Designing a nanobody against a cyanobacterial calcium-binding protein

How can a binder cover exposed hydrophobic side chains while satisfying the polar groups around them? This site, on a calcium-binding protein from unclassified Cyanobacteriota, sets strand-borne leucines and isoleucines among arginines and glutamines, beside an N-terminal loop. All structures and binding effects here are inferred by computation, not observed.

Target sequence: MSIFNTQVRQMGYFGRNTVSTGNRNDLIIQQGLGNVNRANGNGGNDVFLMQGVGNKNIANGGAGNDLFIIRGAGNEQIANGGAGNDTFRVAGNGNLVRIDGGSGYDTLSLEGQGPWHNFGSNTSRLRLYYNPATRSFVSAKSIEQANR

Starting nanobody: EVQLVESGGGLVQPGGSLRLSCAASGRTSSINNYAWFRQAPGQEREFVAGILEELGLTLYADSVRGRFTNSRDNSKNTLYLQMNSLRAEDTAVYYCAASTSDDYRYFDDPSNYDYWGQGTLVTVSS

A model of the two together, with the target as the first chain:
């Protein structure tokens, strides 16, 4: 039995891609060069791979326990967990990452090369991180647990 | 062409541990998925554990979750299956498999795999 009902790849060069999936567990891969990629998972436990180069990637988990794997190079990454217990894994280079965990118990994992420096509050309301090795920034709100 | 060679099978008592290896060689750069399958006498091959390389995810069958650990040594192009808390039900020939498919919906289906090793026998018996 497949753990993903639908798999969609948003790809291309300097394009605009939009996808919405159904209420089952789906895999959405945002990639390409210079794209604006928008994805809505709606229901189900979805996985979003947010990558590529120079993209603006927007991923909305919807309901369910969603996983956001955020990486790539030079991207603006906007990830909204929605309802449920959502997980955000952040790495990559030169990314500007904005995360809203939403309702539920949401977890942020800061990964990749070099240290992440916290210069915001250490509360679920707002967390701010900078990684000087990769030149990446993370602004995360509504995150109940943050791991580095 | 890709070649896969399993090793590390053997006889072990219930509750014991065993580590399987799968050495991959050839044109491995095109491989998107690696998996372990197993087949007991009179049974179909069943998925045990997999690695979805692009996603960085390791997935497990429910029957082995928490007991088996799947990992990769990139420097040796080798996959490992660490099997702990072994039970009689784990007795099977274990196969390493590889797929060039980038469609992950069927990662646990043997028909989705292009390359297979010859298998290594694991026997769990008192």
């Amino acid at each position: 039995m497949s753990i993903f009902n639908t798999q969609v790849r948003q790809m291309g060069y300097f394009g605009r891609n939009t996808v919405s999936t159904g209420n089952r567990n789906d895999l959405i891969i945002q990639q390409g060069l210079g794209n604006v990629n928008r994805a809505n998972g709606n229901g189900g436990n979805d996985v979003f791979l947010m990558q590529g180069v120079g993209n603006k990637n927007i991923a909305n988990g919807g309901a369910g326990n969603d996983l956001f794997i955020i990486r790539g190079a030079g991207n603006e990454q906007i990830a909204n967990g929605g309802a449920g217990n959502d997980t955000f894994r952040v790495a990559g280079n030169g990314n500007l990452v904005r995360i809203d965990g939403g309702s539920g118990y949401d977890t942020l994992s800061l990964e990749g090369q070099g240290p992440w420096h916290n210069f915001g509050s250490n509360t679920s309301r707002l967390r701010l991180y900078y990684n000087p090795a990769t030149r990446s920034f993370v602004s995360a709100k509504s995150i109940e647990q943050a791991n580095r | 062409e890709v070649q896969l060679v399993e090793s590390g099978g053997g006889l072990v008592q219930p509750g014991g541990s065993l580590r399987l290896s799968c050495a991959a060689s050839g044109r491995t750069s095109s491989i998107n998925n690696y998996a372990w399958f197993r087949q007991a006498p009179g049974q179909e091959r069943e998925f045990v554990a997999g690695i979805l390389e692009e996603l960085g995810l390791t997935l497990y069958a429910d029957s082995v979750r928490g007991r088996f650990t799947n990992s990769r040594d990139n420097s040796k192009n080798t996959l490992y299956l660490q099997m702990n808390s072994l039970r009689a039900e784990d007795t099977a020939v274990y196969y390493c498999a590889a797929s060039t498919s980038d469609d992950y919906r069927y990662f646990d289906d043997p028909s989705n795999y292009d390359y297979w090793g010859q298998g290594t026998l694991v026997t769990v018996s008192s």

Numbering is sequential along each chain rather than by an antibody scheme. Each trial mutates the working design, the best nanobody so far, and is compared with it.

1. What does Leu55→Ser/Arg105→Tyr/Phe107→Met do? Leu55 in CDR2 touches target Leu27. In CDR3, Arg105 contacts target Ser2, Phe4, Thr6 and Gln7, and Phe107 meets target Ile3. Prediction: The variant underperforms badly in silico, with no reliable binding pose. Lost packing is plausible, but no single mutation can be blamed.

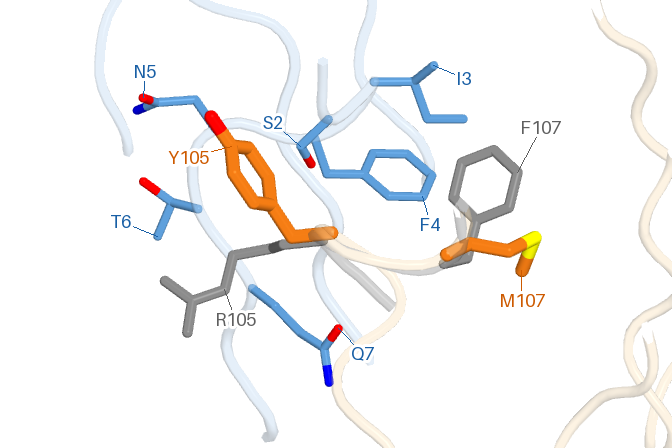
Arg105→Tyr/Phe107→Met overlaid on the earlier pose near target Ser2 through Gln7, with old side chains gray, new ones orange and target residues blue. Dashes in these pictures mark polar contacts in a single prediction; the text goes by what most predictions agree on, which may be fewer bonds.

2. What follows from Leu52→Tyr, where the CDR2 leucine grazes target Phe4? Prediction: It is computed to be strongly unfavorable, and the pose is uncertain. The position may lack room for a ring.

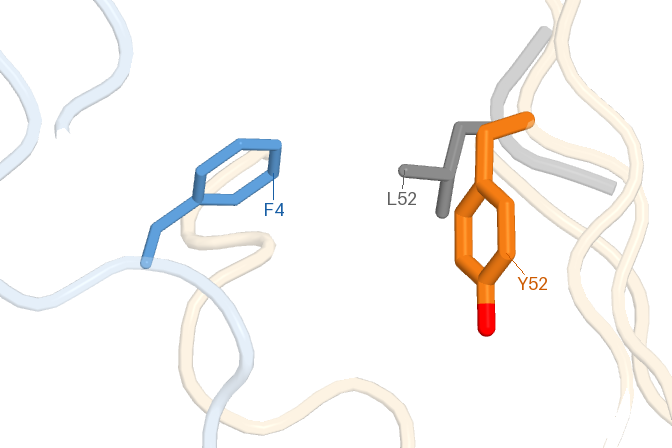
Leu52→Tyr overlaid on the earlier pose near target Phe4.

3. How does Leu57→Thr/Tyr104→Gln/Arg105→Leu fare? Leu57 in CDR2 lies against target Leu67 and Ile69. Tyr104 in CDR3 covers target Phe4 and Leu27 and makes a backbone hydrogen bond with Gln7, while Arg105 lines the N-terminal segment. Prediction: It falls far behind, without a dependable pose, perhaps because both loops surrender contact surface.

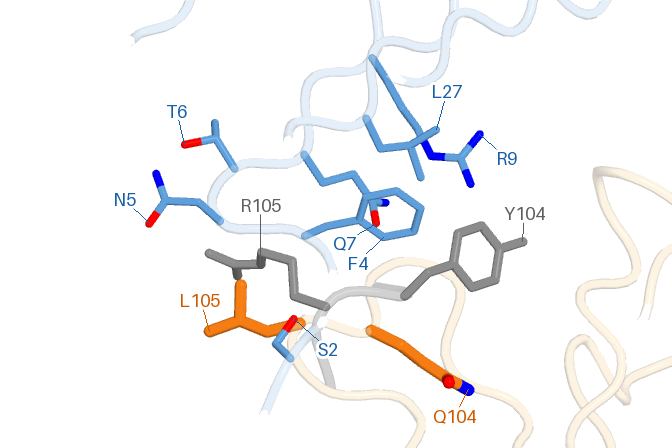
Tyr104→Gln/Arg105→Leu overlaid on the earlier pose near target Phe4, Gln7 and Leu27.

4. What happens with Leu55→Tyr, at a contact with target Leu27? Prediction: It underperforms in silico. No trustworthy pose emerges, but tyrosine may be too bulky for this nonpolar patch.

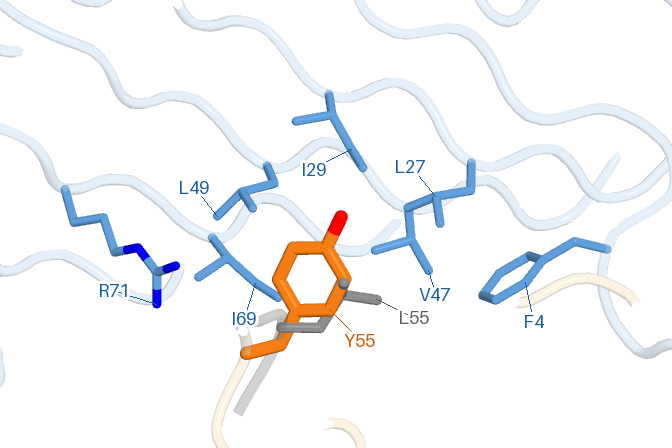
Leu55→Tyr overlaid on the earlier pose near target Leu27 and Leu49.

5. What does Glu54→Asp do? This CDR2 glutamate forms a salt bridge with target Arg9, touches Leu49, and hydrogen-bonds to Gln51 and, through backbone, Arg71. Prediction: The mutation is computed to be highly unfavorable, leaving placement uncertain. Aspartate keeps the charge but is one carbon shorter, and may not reach the same partners.

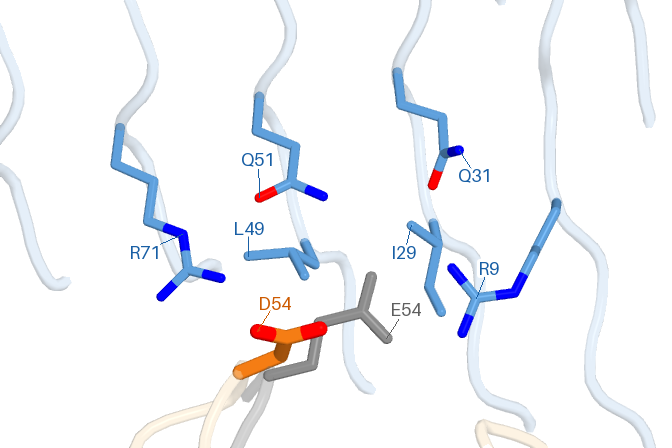
Glu54→Asp with target Arg9, Gln51 and Arg71.

6. And Leu52→Ile/Glu54→Asp/Phe107→Gln, which also changes the residues beside target Phe4 and Ile3? Prediction: It is about neutral and is not kept. Asp54 forms a salt bridge with target Arg71 instead of Arg9, Ile52 brushes target Ile3 and Phe4, and Gln107 has no lasting contact. The companion mutations apparently offset the shorter acid, although their shares are unclear.

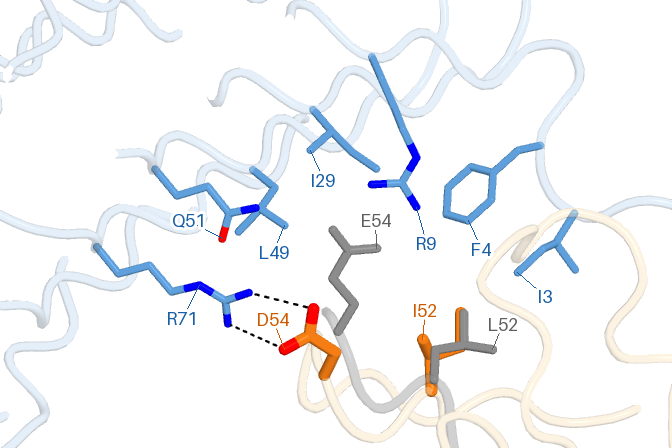
Leu52→Ile/Glu54→Asp with target Phe4, Arg9 and Arg71.

7. What comes of Asp102→Gln? This CDR3 aspartate has a salt bridge to target Arg9 and backbone hydrogen bonds with Gln7 and Arg9. Prediction: Little changes, and the working design stays. Gln102 keeps the Gln7 bond and still rests against Arg9, suggesting that this salt bridge is dispensable.

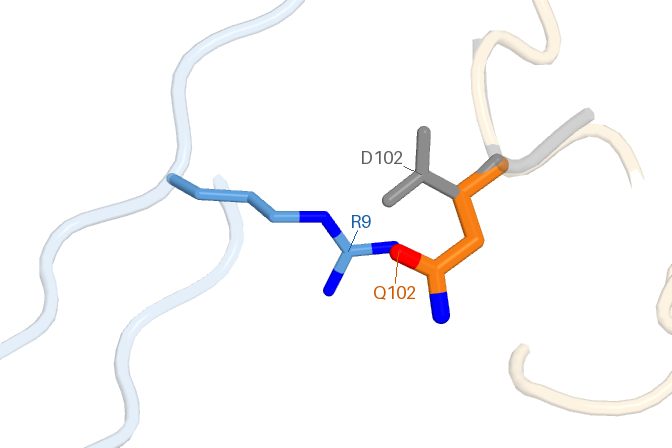
Asp102→Gln with target Arg9.

8. How does CDR3 respond to Tyr106→Phe/Phe107→Asp/Asn112→His? Tyr106 skims target Ser2, Phe107 touches target Ile3, and Asn112 has no regular partner. Prediction: The variant underperforms severely in silico and cannot be placed reliably. A charge beside nonpolar Ile3 could be costly, but that change is not isolated.

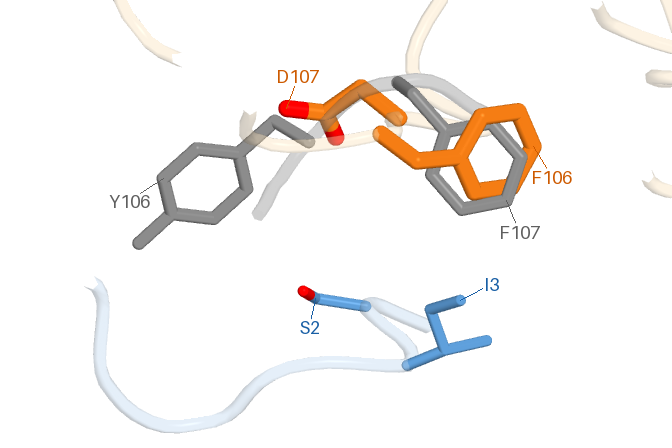
Tyr106→Phe/Phe107→Asp overlaid on the earlier pose near target Ser2 and Ile3.

9. What about Phe107→Gln alone, replacing the ring against target Ile3? Prediction: It is computed to be favorable and enters the working design. Gln107 still lies against Ile3, so the contacts do not explain the gain. A neutral amide may suit a partly exposed position better than a ring.

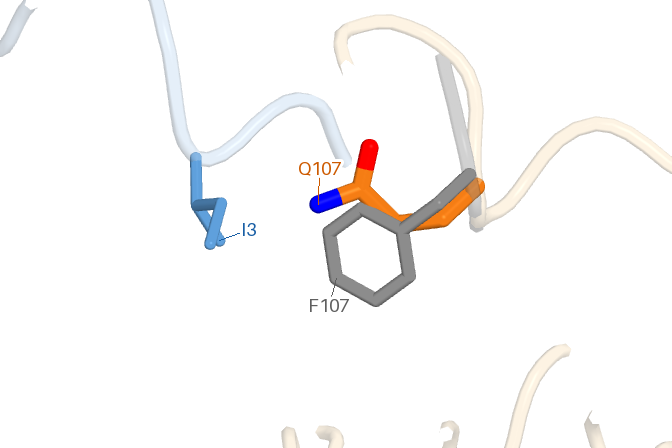
Phe107→Gln with target Ile3.

10. What results from Leu59→Asn/Asp102→Gln/Tyr104→Thr? Leu59 in CDR2 meets target Ile3, Asp102 engages target Gln7 and Arg9, and Tyr104 contacts target Phe4, Gln7 and Leu27. Prediction: It does far worse, with no credible pose. Since Gln102 is tolerated in trial 7, lost packing at 59 or 104 is the likelier cause.

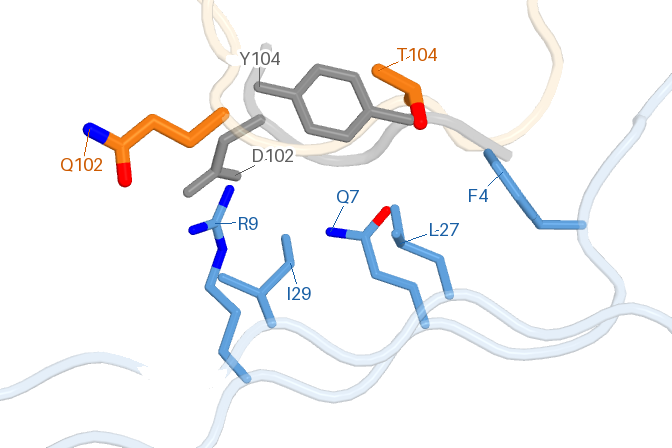
Asp102→Gln/Tyr104→Thr overlaid on the earlier pose near target Gln7, Arg9 and Leu27.

11. How does Leu57→Ile/Tyr104→Gln/Arg105→Gln compare? Leu57 now touches target Val47, Leu67 and Ile69, while Tyr104 and Arg105 share target Phe4 and Gln7. Prediction: The set is computed to be very unfavorable, and its pose is unresolved. Two glutamines may not replace the broad surfaces of tyrosine and arginine.

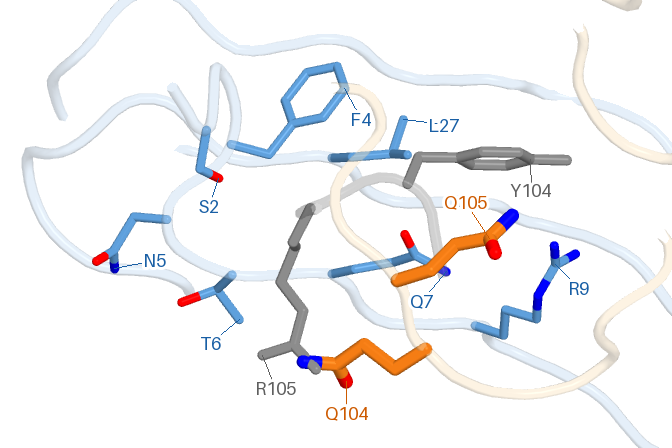
Tyr104→Gln/Arg105→Gln overlaid on the earlier pose near target Phe4, Thr6 and Gln7.

12. What is the effect of Leu55→Ile/Leu57→Val/Tyr104→Met? Leu55 and Tyr104 both touch target Phe4 and Leu27, and Leu57 covers target Val47, Leu67 and Ile69. Prediction: It underperforms in silico. Ile55 adds target Leu49, but Val57 keeps only glancing contacts, Met104 loses target Phe4, and Glu54 loses target Leu49 and Gln51. Shape seems to matter beyond hydrophobicity.

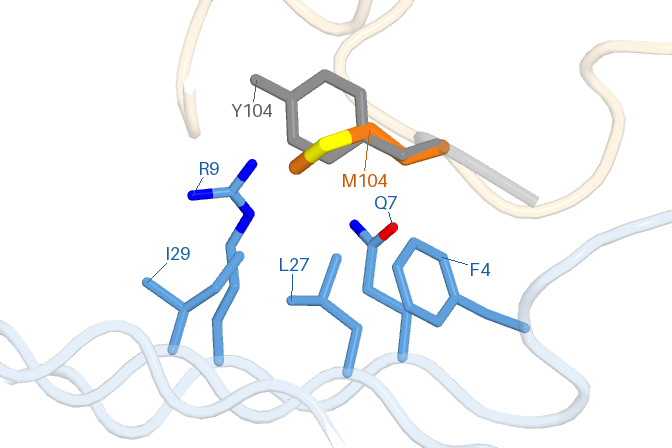
Tyr104→Met with target Phe4, Gln7 and Leu27.

13. What does Leu52→Ile/Glu53→Leu/Asn112→Glu do? Leu52 grazes target Phe4, while Glu53 in CDR2 and Asn112 make no persistent contact. Prediction: It outperforms the working design in silico and replaces it. The new residues engage the target no more than before. Elsewhere, Arg105 gains a backbone-to-backbone hydrogen bond with target Ile3, Leu57 loosens from target Leu67 and Ile69, and Asp102 loses its backbone bond to target Arg9. The benefit may come through loop shape and cannot be assigned to one mutation.

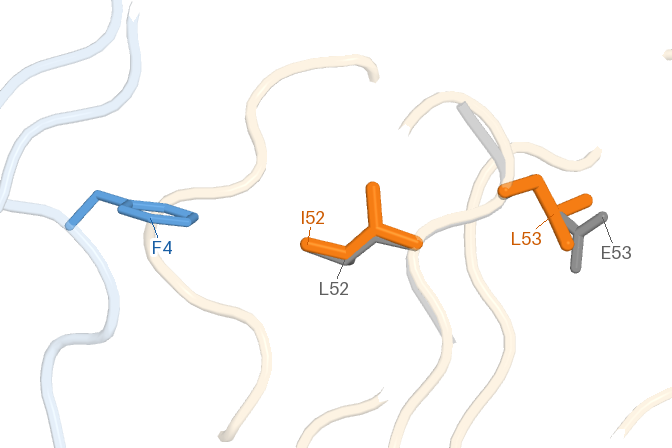
Leu52→Ile/Glu53→Leu with target Phe4.

14. What about Tyr104→Met alone, where tyrosine contacts target Gln7 and Leu27? Prediction: It is computed to be unfavorable. Met104 keeps both partners, yet Glu54 again loses its hydrogen bond to target Gln51. The ring may help organize the neighboring interface.

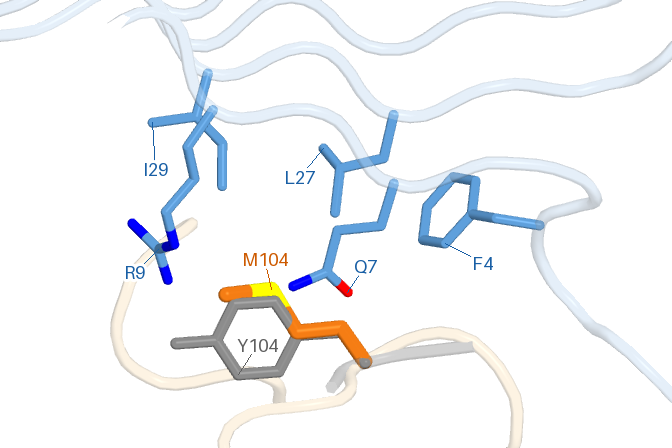
Tyr104→Met with target Gln7, Arg9 and Leu27.

15. What follows from Pro110→Ala, at a CDR3 position without a stable target contact? Prediction: The result is essentially unchanged, and proline stays. Ala110 also finds no partner, and Gln107 slips off target Ile3, suggesting that this contact matters little.

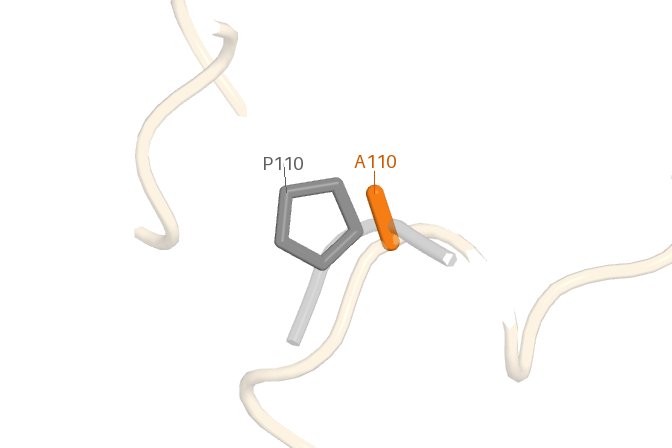
Pro110→Ala, with no target residue near enough to draw.

16. How does Leu57→Phe/Asp102→Tyr/Asp103→Glu fare? Leu57 now skims target Phe4, Leu67 and Arg89. Asp102 has a backbone hydrogen bond with target Gln7, which Asp103 brushes. Prediction: It underperforms by a wide margin in silico. Phe57 meets target Leu67 and Tyr102 meets target Arg9, but hydrogen bonds vanish from Glu54, Gly56 and Arg105 to target Gln51, Arg89 and Ile3, respectively. Added bulk may displace both loops.

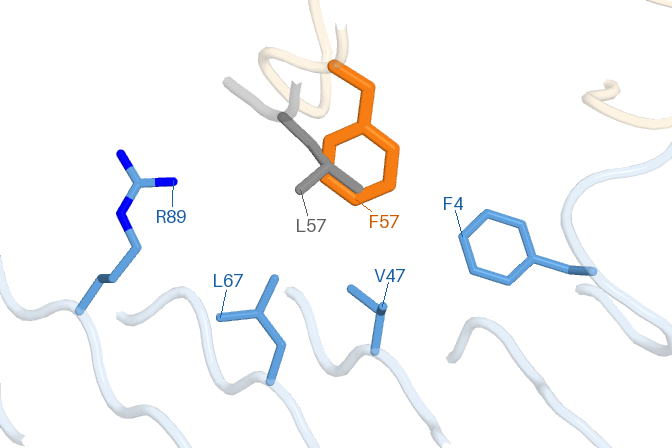
Leu57→Phe with target Val47, Leu67 and Arg89.

17. What happens with Tyr104→Arg, at the contact with target Gln7 and Leu27? Prediction: It is computed to be strongly unfavorable, with no convincing pose. Besides removing the ring, it may put positive charge too near target Arg9.

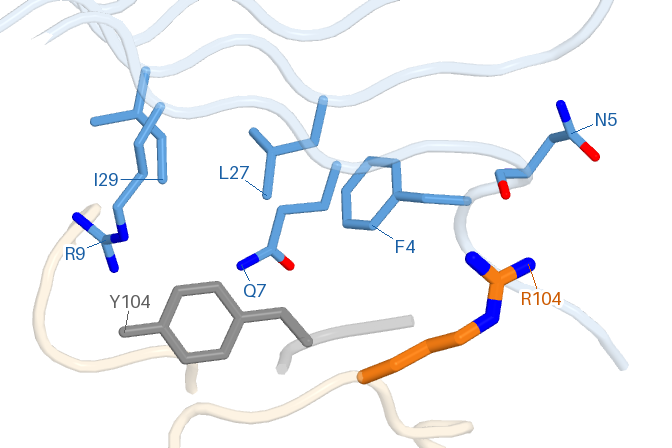
Tyr104→Arg overlaid on the earlier pose near target Gln7, Arg9 and Leu27.

The best design comes from trial 13 and carries Leu52→Ile/Glu53→Leu/Phe107→Gln/Asn112→Glu. It far outperforms the start in silico, and its interface is predicted with moderate confidence.

Final nanobody: EVQLVESGGGLVQPGGSLRLSCAASGRTSSINNYAWFRQAPGQEREFVAGIILELGLTLYADSVRGRFTNSRDNSKNTLYLQMNSLRAEDTAVYYCAASTSDDYRYQDDPSEYDYWGQGTLVTVSS

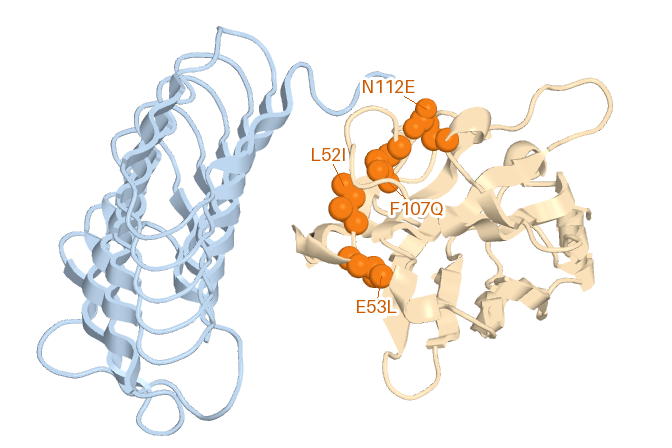
The final complex, with the target pale blue, the binder pale orange and side chains that differ from the start as orange spheres.

The predictions favor a binder that engages this target with both CDR2 and CDR3. In CDR2, they favor glutamate at 54, reaching target Arg9 and Gln51, and leucines at 55 and 59, covering target Leu27, Leu49 and Ile3. Gly56 adds a backbone bond to target Arg89. In CDR3, tyrosine at 104 has the clearest support, lying against target Leu27 with a backbone bond to Gln7. Arg105 and Asp108 hold the target's N-terminal segment, though neither is tested alone.

At the margins, the predictions prefer glutamine to phenylalanine at 107 and support Ile52, Leu53 and Glu112 as a set. They argue against tyrosine at 52 or 55, shortening Glu54 by itself, replacing Tyr104, and enlarging 57, 102 and 103 together.